# A minibinder against a Synechococcus lysozyme inhibitor

The target was the membrane-bound lysozyme inhibitor of c-type lysozyme from an unclassified Synechococcus.

Target sequence: MLRCLAAAALLGGLSSSLLCLKAEELSLQKESSSSYRCSGGEQLEATYYGLRDGSLAFVRLRLPDGRQLTLPQISSASGARFSADSKFTWWIKGNSGFLQQRDSHGKWNVTLKDCDSVT

Starting binder: NDEEADEALDKMGERFDKAYGREVNEGKVMFRILRRAYKKGMSADEMKAAAEKFSEEIDIPTEEEIAMMLDEFLEFAKSQ

In silico complex, binder last:
Amino acid sequence: MLRCLAAAALLGGLSSSLLCLKAEELSLQKESSSSYRCSGGEQLEATYYGLRDGSLAFVRLRLPDGRQLTLPQISSASGARFSADSKFTWWIKGNSGFLQQRDSHGKWNVTLKDCDSVT
Amino acid sequence: NDEEADEALDKMGERFDKAYGREVNEGKVMFRILRRAYKKGMSADEMKAAAEKFSEEIDIPTEEEIAMMLDEFLEFAKSQ
């Protein structure tokens, strides 16, 4: 996406340039991918994405049970926090992170603890 | 503000994800993407094209689903 009109510019495809500039700012960037090992021996995979203009970031998690979650980044005073639907929060700082899940009473419980990046 | 709008869009996405049997919050992220495209002045057709480019990464599988999300978003944007 970042280079969507390089060939078009060479070929004189100028009519697409304005749309491509807008699309390039919303271009999805795969910023990093990490595997984590948690204290219980669980493995979790995280792929971090952001829009090129910095207006949105999110993570796609593969949980130890194989389920995938997509969690947008939310405000955090420390590290980075990814949360949606008030059910899951993935919180990272440096090379460490943990997963919280909200129970039926609204309490957040750590369900994957002391997850350290192995990559 | 962006936080209030994103919170409202998250509720829309939750209903959409539930209606289509989705567990992975793709509707929430898609609506946030549509809002960013809208704020950049993209037309409805441009917003749809942008959403389709994200489908392989956020697993929104059909043009029909994207079109429905776009329609819901545009109704939301009119109410703002």

All structures and effects on binding described here were computed rather than measured, so they may be mistaken.

## The rim of the interface

K40Y, in the binder's second helix, was predicted to be neutral relative to the starting design. The lysine had formed salt bridges with target E25 and D53 while resting against E25 and L26. Tyrosine kept that packing, reached target K22 and hydrogen-bonded to D53, which may have offset the lost charge pairs. The start remained the running best.

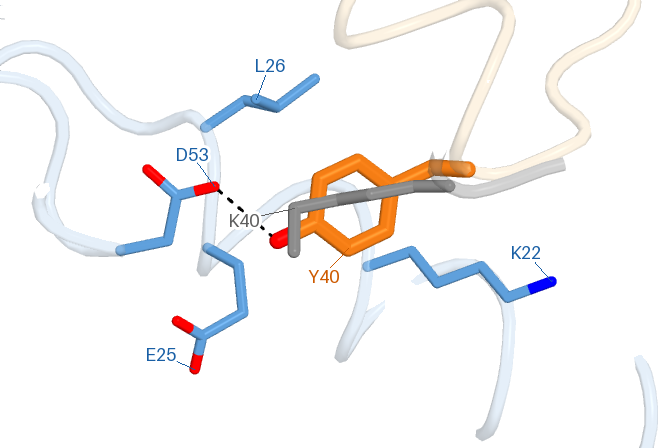
K40Y, with the old side chain in gray, the new one in orange, and target K22, E25, L26 and D53 in blue. Throughout, dashed lines are the polar contacts of just the one model drawn; the text goes by what most predictions agree on, which may be fewer bonds.

M42Q, in the loop after helix 2, left predicted affinity about the same. Methionine had lain against target K22 and L26, whereas glutamine hydrogen-bonded to the backbone of target E24. Nearby, binder K40 switched its salt bridge from target E25 to E24, so contacts were rearranged to no evident advantage.

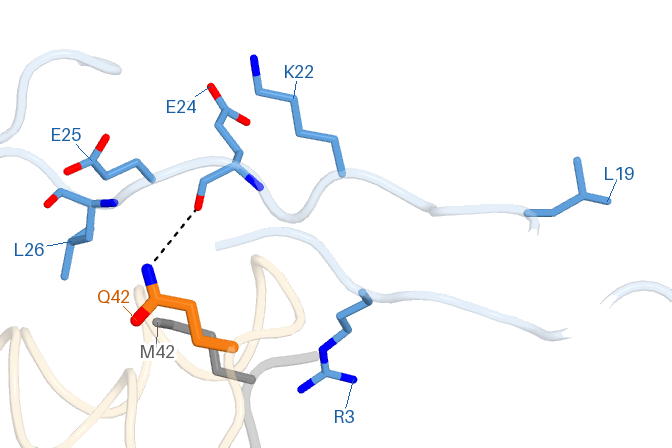
M42Q with target R3, L19, K22, E24, E25 and L26.

With E23Q, in the loop before helix 2, the modelled interaction hardly changed. Removing the charge cost a salt bridge to target R67, and the glutamine only grazed target L69. That bridge probably contributed little, as is common for ion pairs that compete with water.

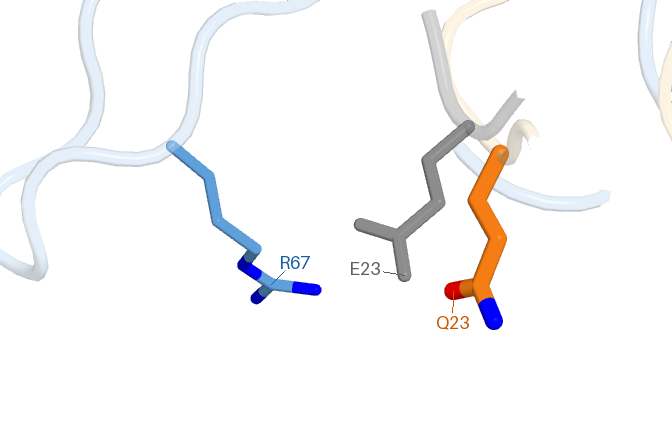
E23Q beside target R67.

K40A was predicted to bind about as tightly as the running best. Alanine gave up both of the lysine's salt bridges and its packing, and made no lasting contact of its own. Together with the tyrosine variant, this suggested that position 40 mattered less than its contacts implied.

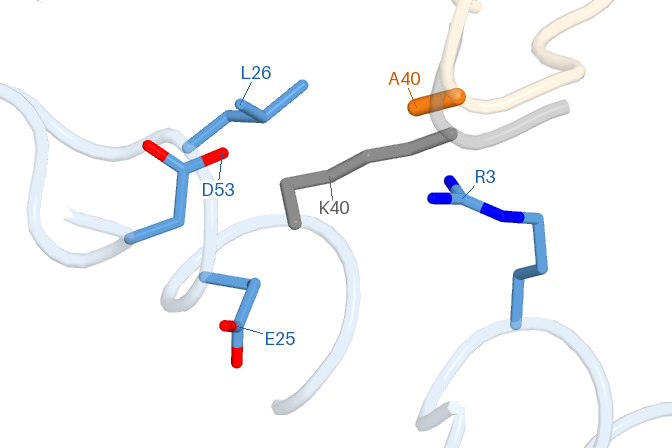
K40A with target R3, E25, L26 and D53.

E3Y, near the beginning of helix 1, made no appreciable difference to predicted affinity. The glutamate's hydrogen bond to target S75 disappeared, and the ring found no regular partner. The same bond had also dropped out with M42Q and K40A, so it was probably marginal.

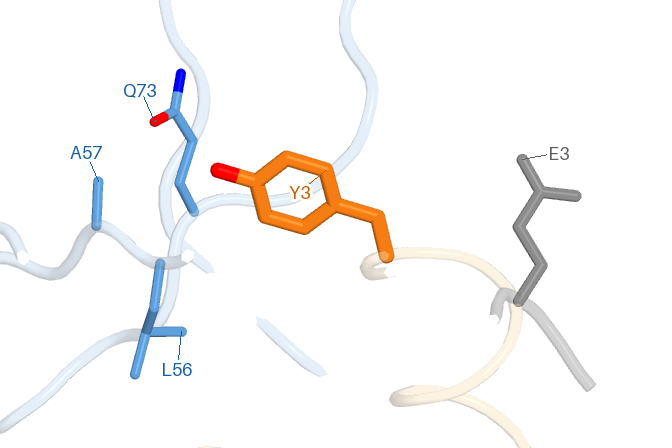
E3Y, with the old binder laid onto the new pose, near target L56, A57 and Q73.

M42W was predicted neither to stabilize nor to destabilize the complex. Tryptophan retained the methionine's contacts with target K22 and L26 and spread onto A23 and E25. The contacts alone did not explain why the wider coverage brought no benefit.

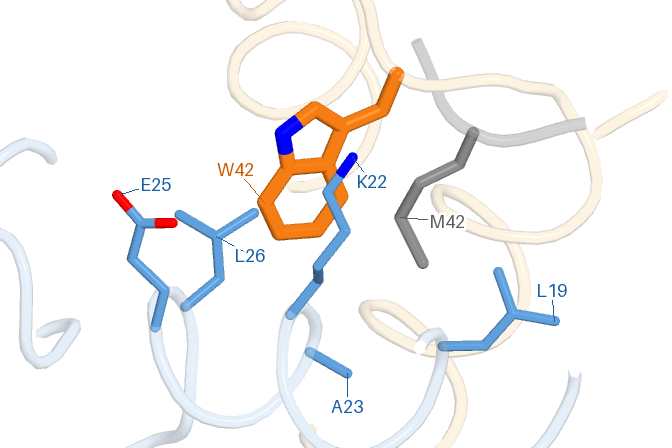
M42W with target L19, K22, A23, E25 and L26.

The E3P replacement came out neutral in the prediction. Like tyrosine, proline lost the hydrogen bond to target S75 and put nothing in its place. Proline is often tolerated in the first turn of a helix, which may be why it carried no apparent cost.

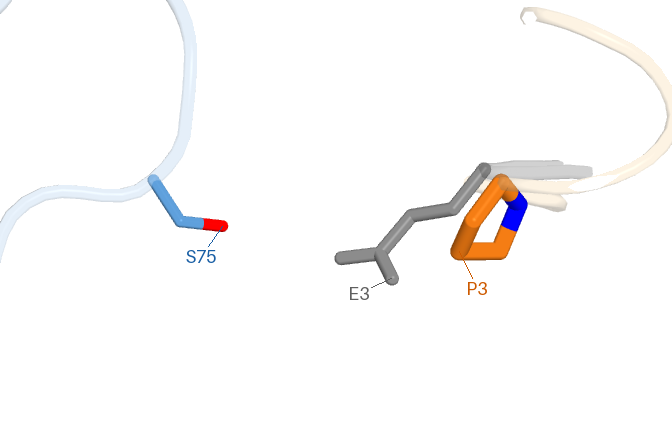
E3P beside target S75.

F54L, in helix 3, left the modelled interaction about as strong as before. Both phenylalanine and leucine sat against target L28, so a smaller hydrophobic side chain seemed sufficient for that contact.

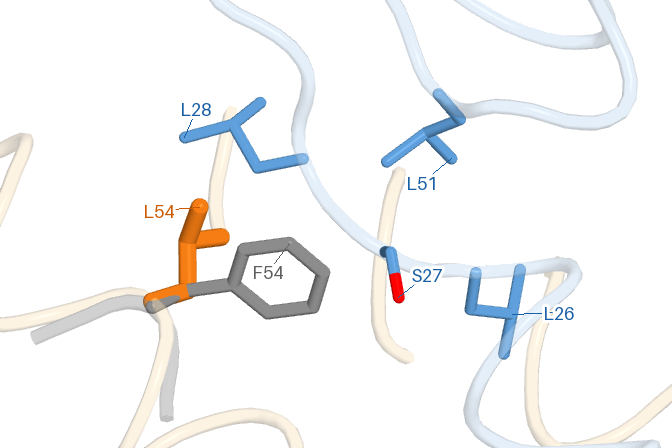
F54L with target L26, S27, L28 and L51.

Predicted affinity held level with G41D, in the loop following helix 2. Glycine and aspartate alike only brushed target K22, and the added negative charge formed no salt bridge with it. The starting design was still the running best.

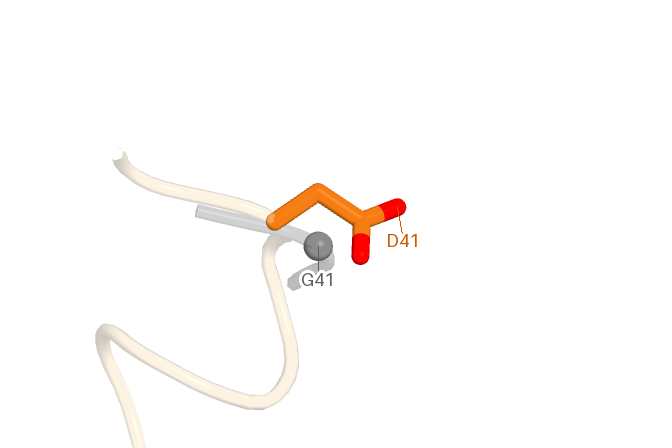
G41D, with no target residue close enough to be drawn.

## Helices 2 and 3 opposite the target's leucines

I33F, in the middle of helix 2, was predicted to bind far more tightly. Isoleucine had made only glancing contact with target L56, whereas phenylalanine settled against target L26 and L51. The longer, flat side chain probably filled a hydrophobic gap between the target helix carrying L26 and the strand carrying L51, shielding both leucines from water.

Elsewhere, the backbone of binder I58 gained a hydrogen bond to target R60, although that bond had also appeared with K40Y without benefit. Binder E23 lost its bridge to target R67, and binder E57 moved off target Y49. The I33F variant became the running best.

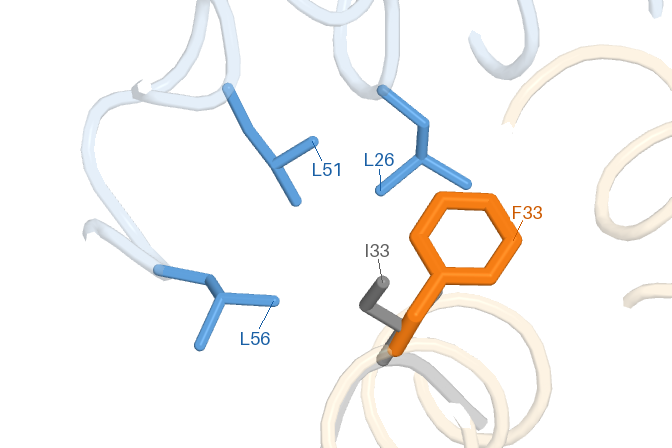
I33F with target L26, L51 and L56.

On that background, E57A in helix 3 was predicted to be neutral. Alanine touched target L28 as glutamate had, suggesting that the contact needed only the part of the side chain nearest the backbone.

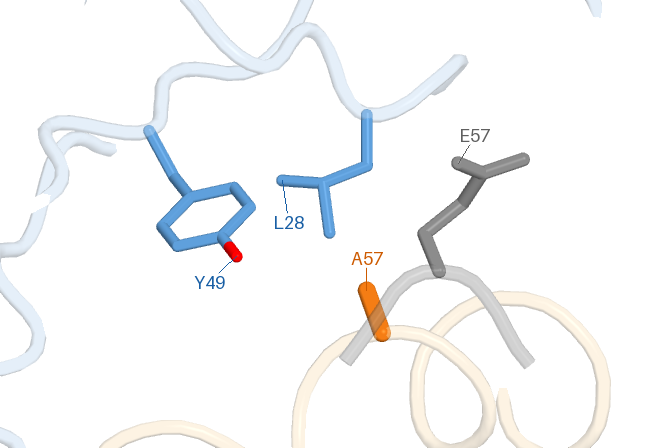
E57A with target L28 and Y49.

E57Q left predicted affinity essentially where it was. Glutamine also rested on target L28, so neither charge nor length seemed important among the residues tried here. The running best kept its glutamate.

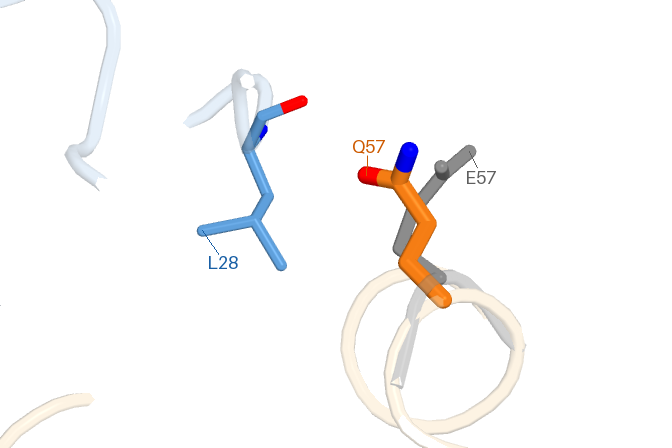
E57Q beside target L28.

## Around target P72, A84 and D85

With K28A, early in helix 2, the modelled interaction got much stronger. In the running best, the lysine had leaned on target A84 and formed a salt bridge with D85, while alanine only skimmed target P72 and A84. Binder E14 came into contact with target D85, and binder N25 lost its hydrogen bond to the backbone of target T70.

These contacts did not readily account for so large a gain. One possibility is that the long lysine crowded this part of the target, costing more than its salt bridge repaid. K28A was carried forward, making I33F+K28A the running best.

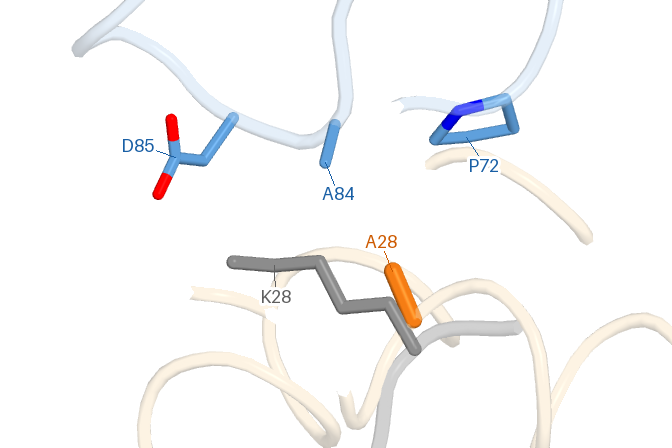
K28A with target P72, A84 and D85.

N25G, in the loop leading into helix 2, was predicted to stabilize the complex further. The asparagine had by now been hydrogen-bonded to target D85, and glycine made only faint contact with target T70, A84 and D85. However, neighbouring binder V24 regained the backbone-to-backbone hydrogen bond with target T70 seen in the starting design.

Glycine's small size and conformational freedom may have let the loop lie better along that strand. The gain came even though binder D17 and K18 drew near like charges, target D85 and K87 respectively. N25G joined the running best.

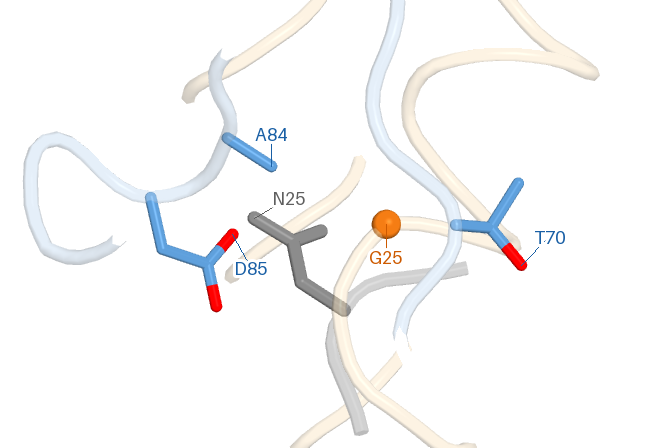
N25G with target T70, A84 and D85.

R32K, in helix 2, was predicted to bind neither more tightly nor more weakly. Lysine preserved the arginine's packing against target L56 and P72 but lost its hydrogen bond to the backbone of target Q73. The aliphatic stem common to both may be what counted, though new hydrogen bonds elsewhere, including one from binder E14 to target S86, could have compensated. Arginine was retained.

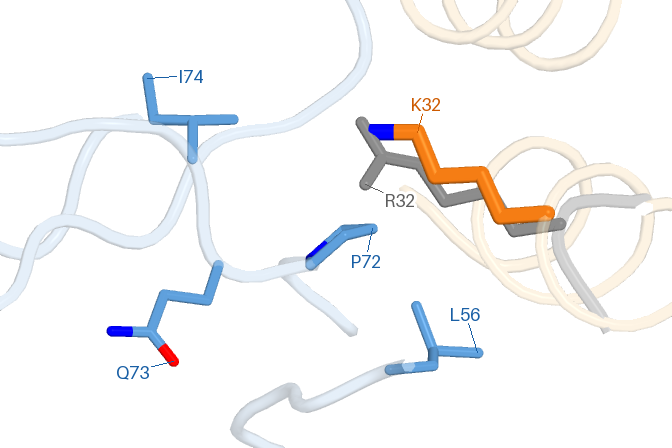
R32K with target L56, P72, Q73 and I74.

E14K, in helix 1, had no clear effect on predicted affinity. The glutamate had lain against target D85 despite their shared negative charge. Lysine kept the contact, removed that apparent repulsion and hydrogen-bonded to the D85 backbone. Why this did not help was unclear from the contacts, and the replacement was not kept.

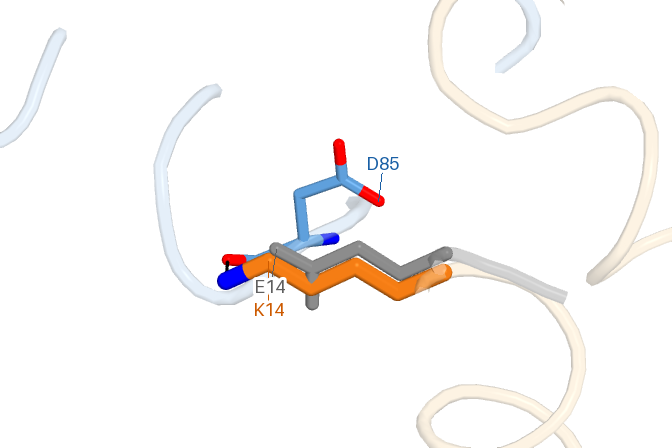
E14K beside target D85.

## The whole interface

The best design overall was N25G+K28A+I33F. Its predicted affinity was far higher than that of the start, and its interface was modelled with confidence.

Final binder: NDEEADEALDKMGERFDKAYGREVGEGAVMFRFLRRAYKKGMSADEMKAAAEKFSEEIDIPTEEEIAMMLDEFLEFAKSQ

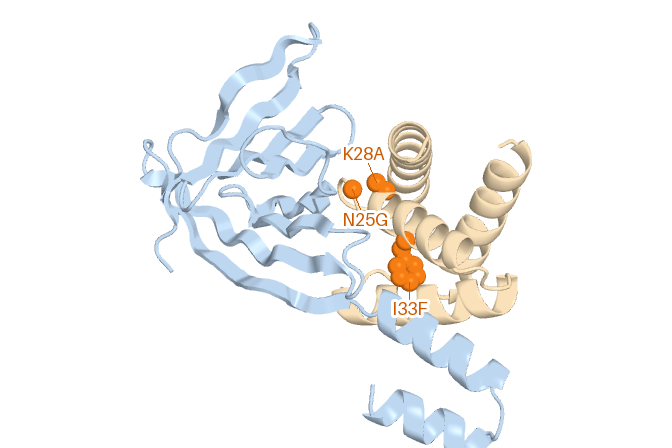
The final complex, with the target in pale blue, the binder in pale orange and the side chains that differ from the start as orange spheres.

The predictions favored a binder that covered the target's hydrophobic patch, with a large aromatic side chain at binder position 33 reaching target L26 and L51. Binder V29, R36, F54 and I58 extended that packing over target residues including L28, L56 and F58, and binder E26 paired with target R60. Of these supporting positions only 54 was varied, and it accepted leucine. Binder position 32 took either arginine or lysine against target L56 and P72.

Near target A84 and D85, the predictions favored small binder residues: alanine at 28 and glycine at 25, with the backbone of binder V24 bonded to target T70. They argued against lysine at 28, asparagine at 25 and the shorter isoleucine at 33. Binder positions 3, 14, 23, 40, 41, 42 and 57 were indifferent to the replacements tried, so close fit appeared to count for more on this target than extra charge pairs or bulk at the rim.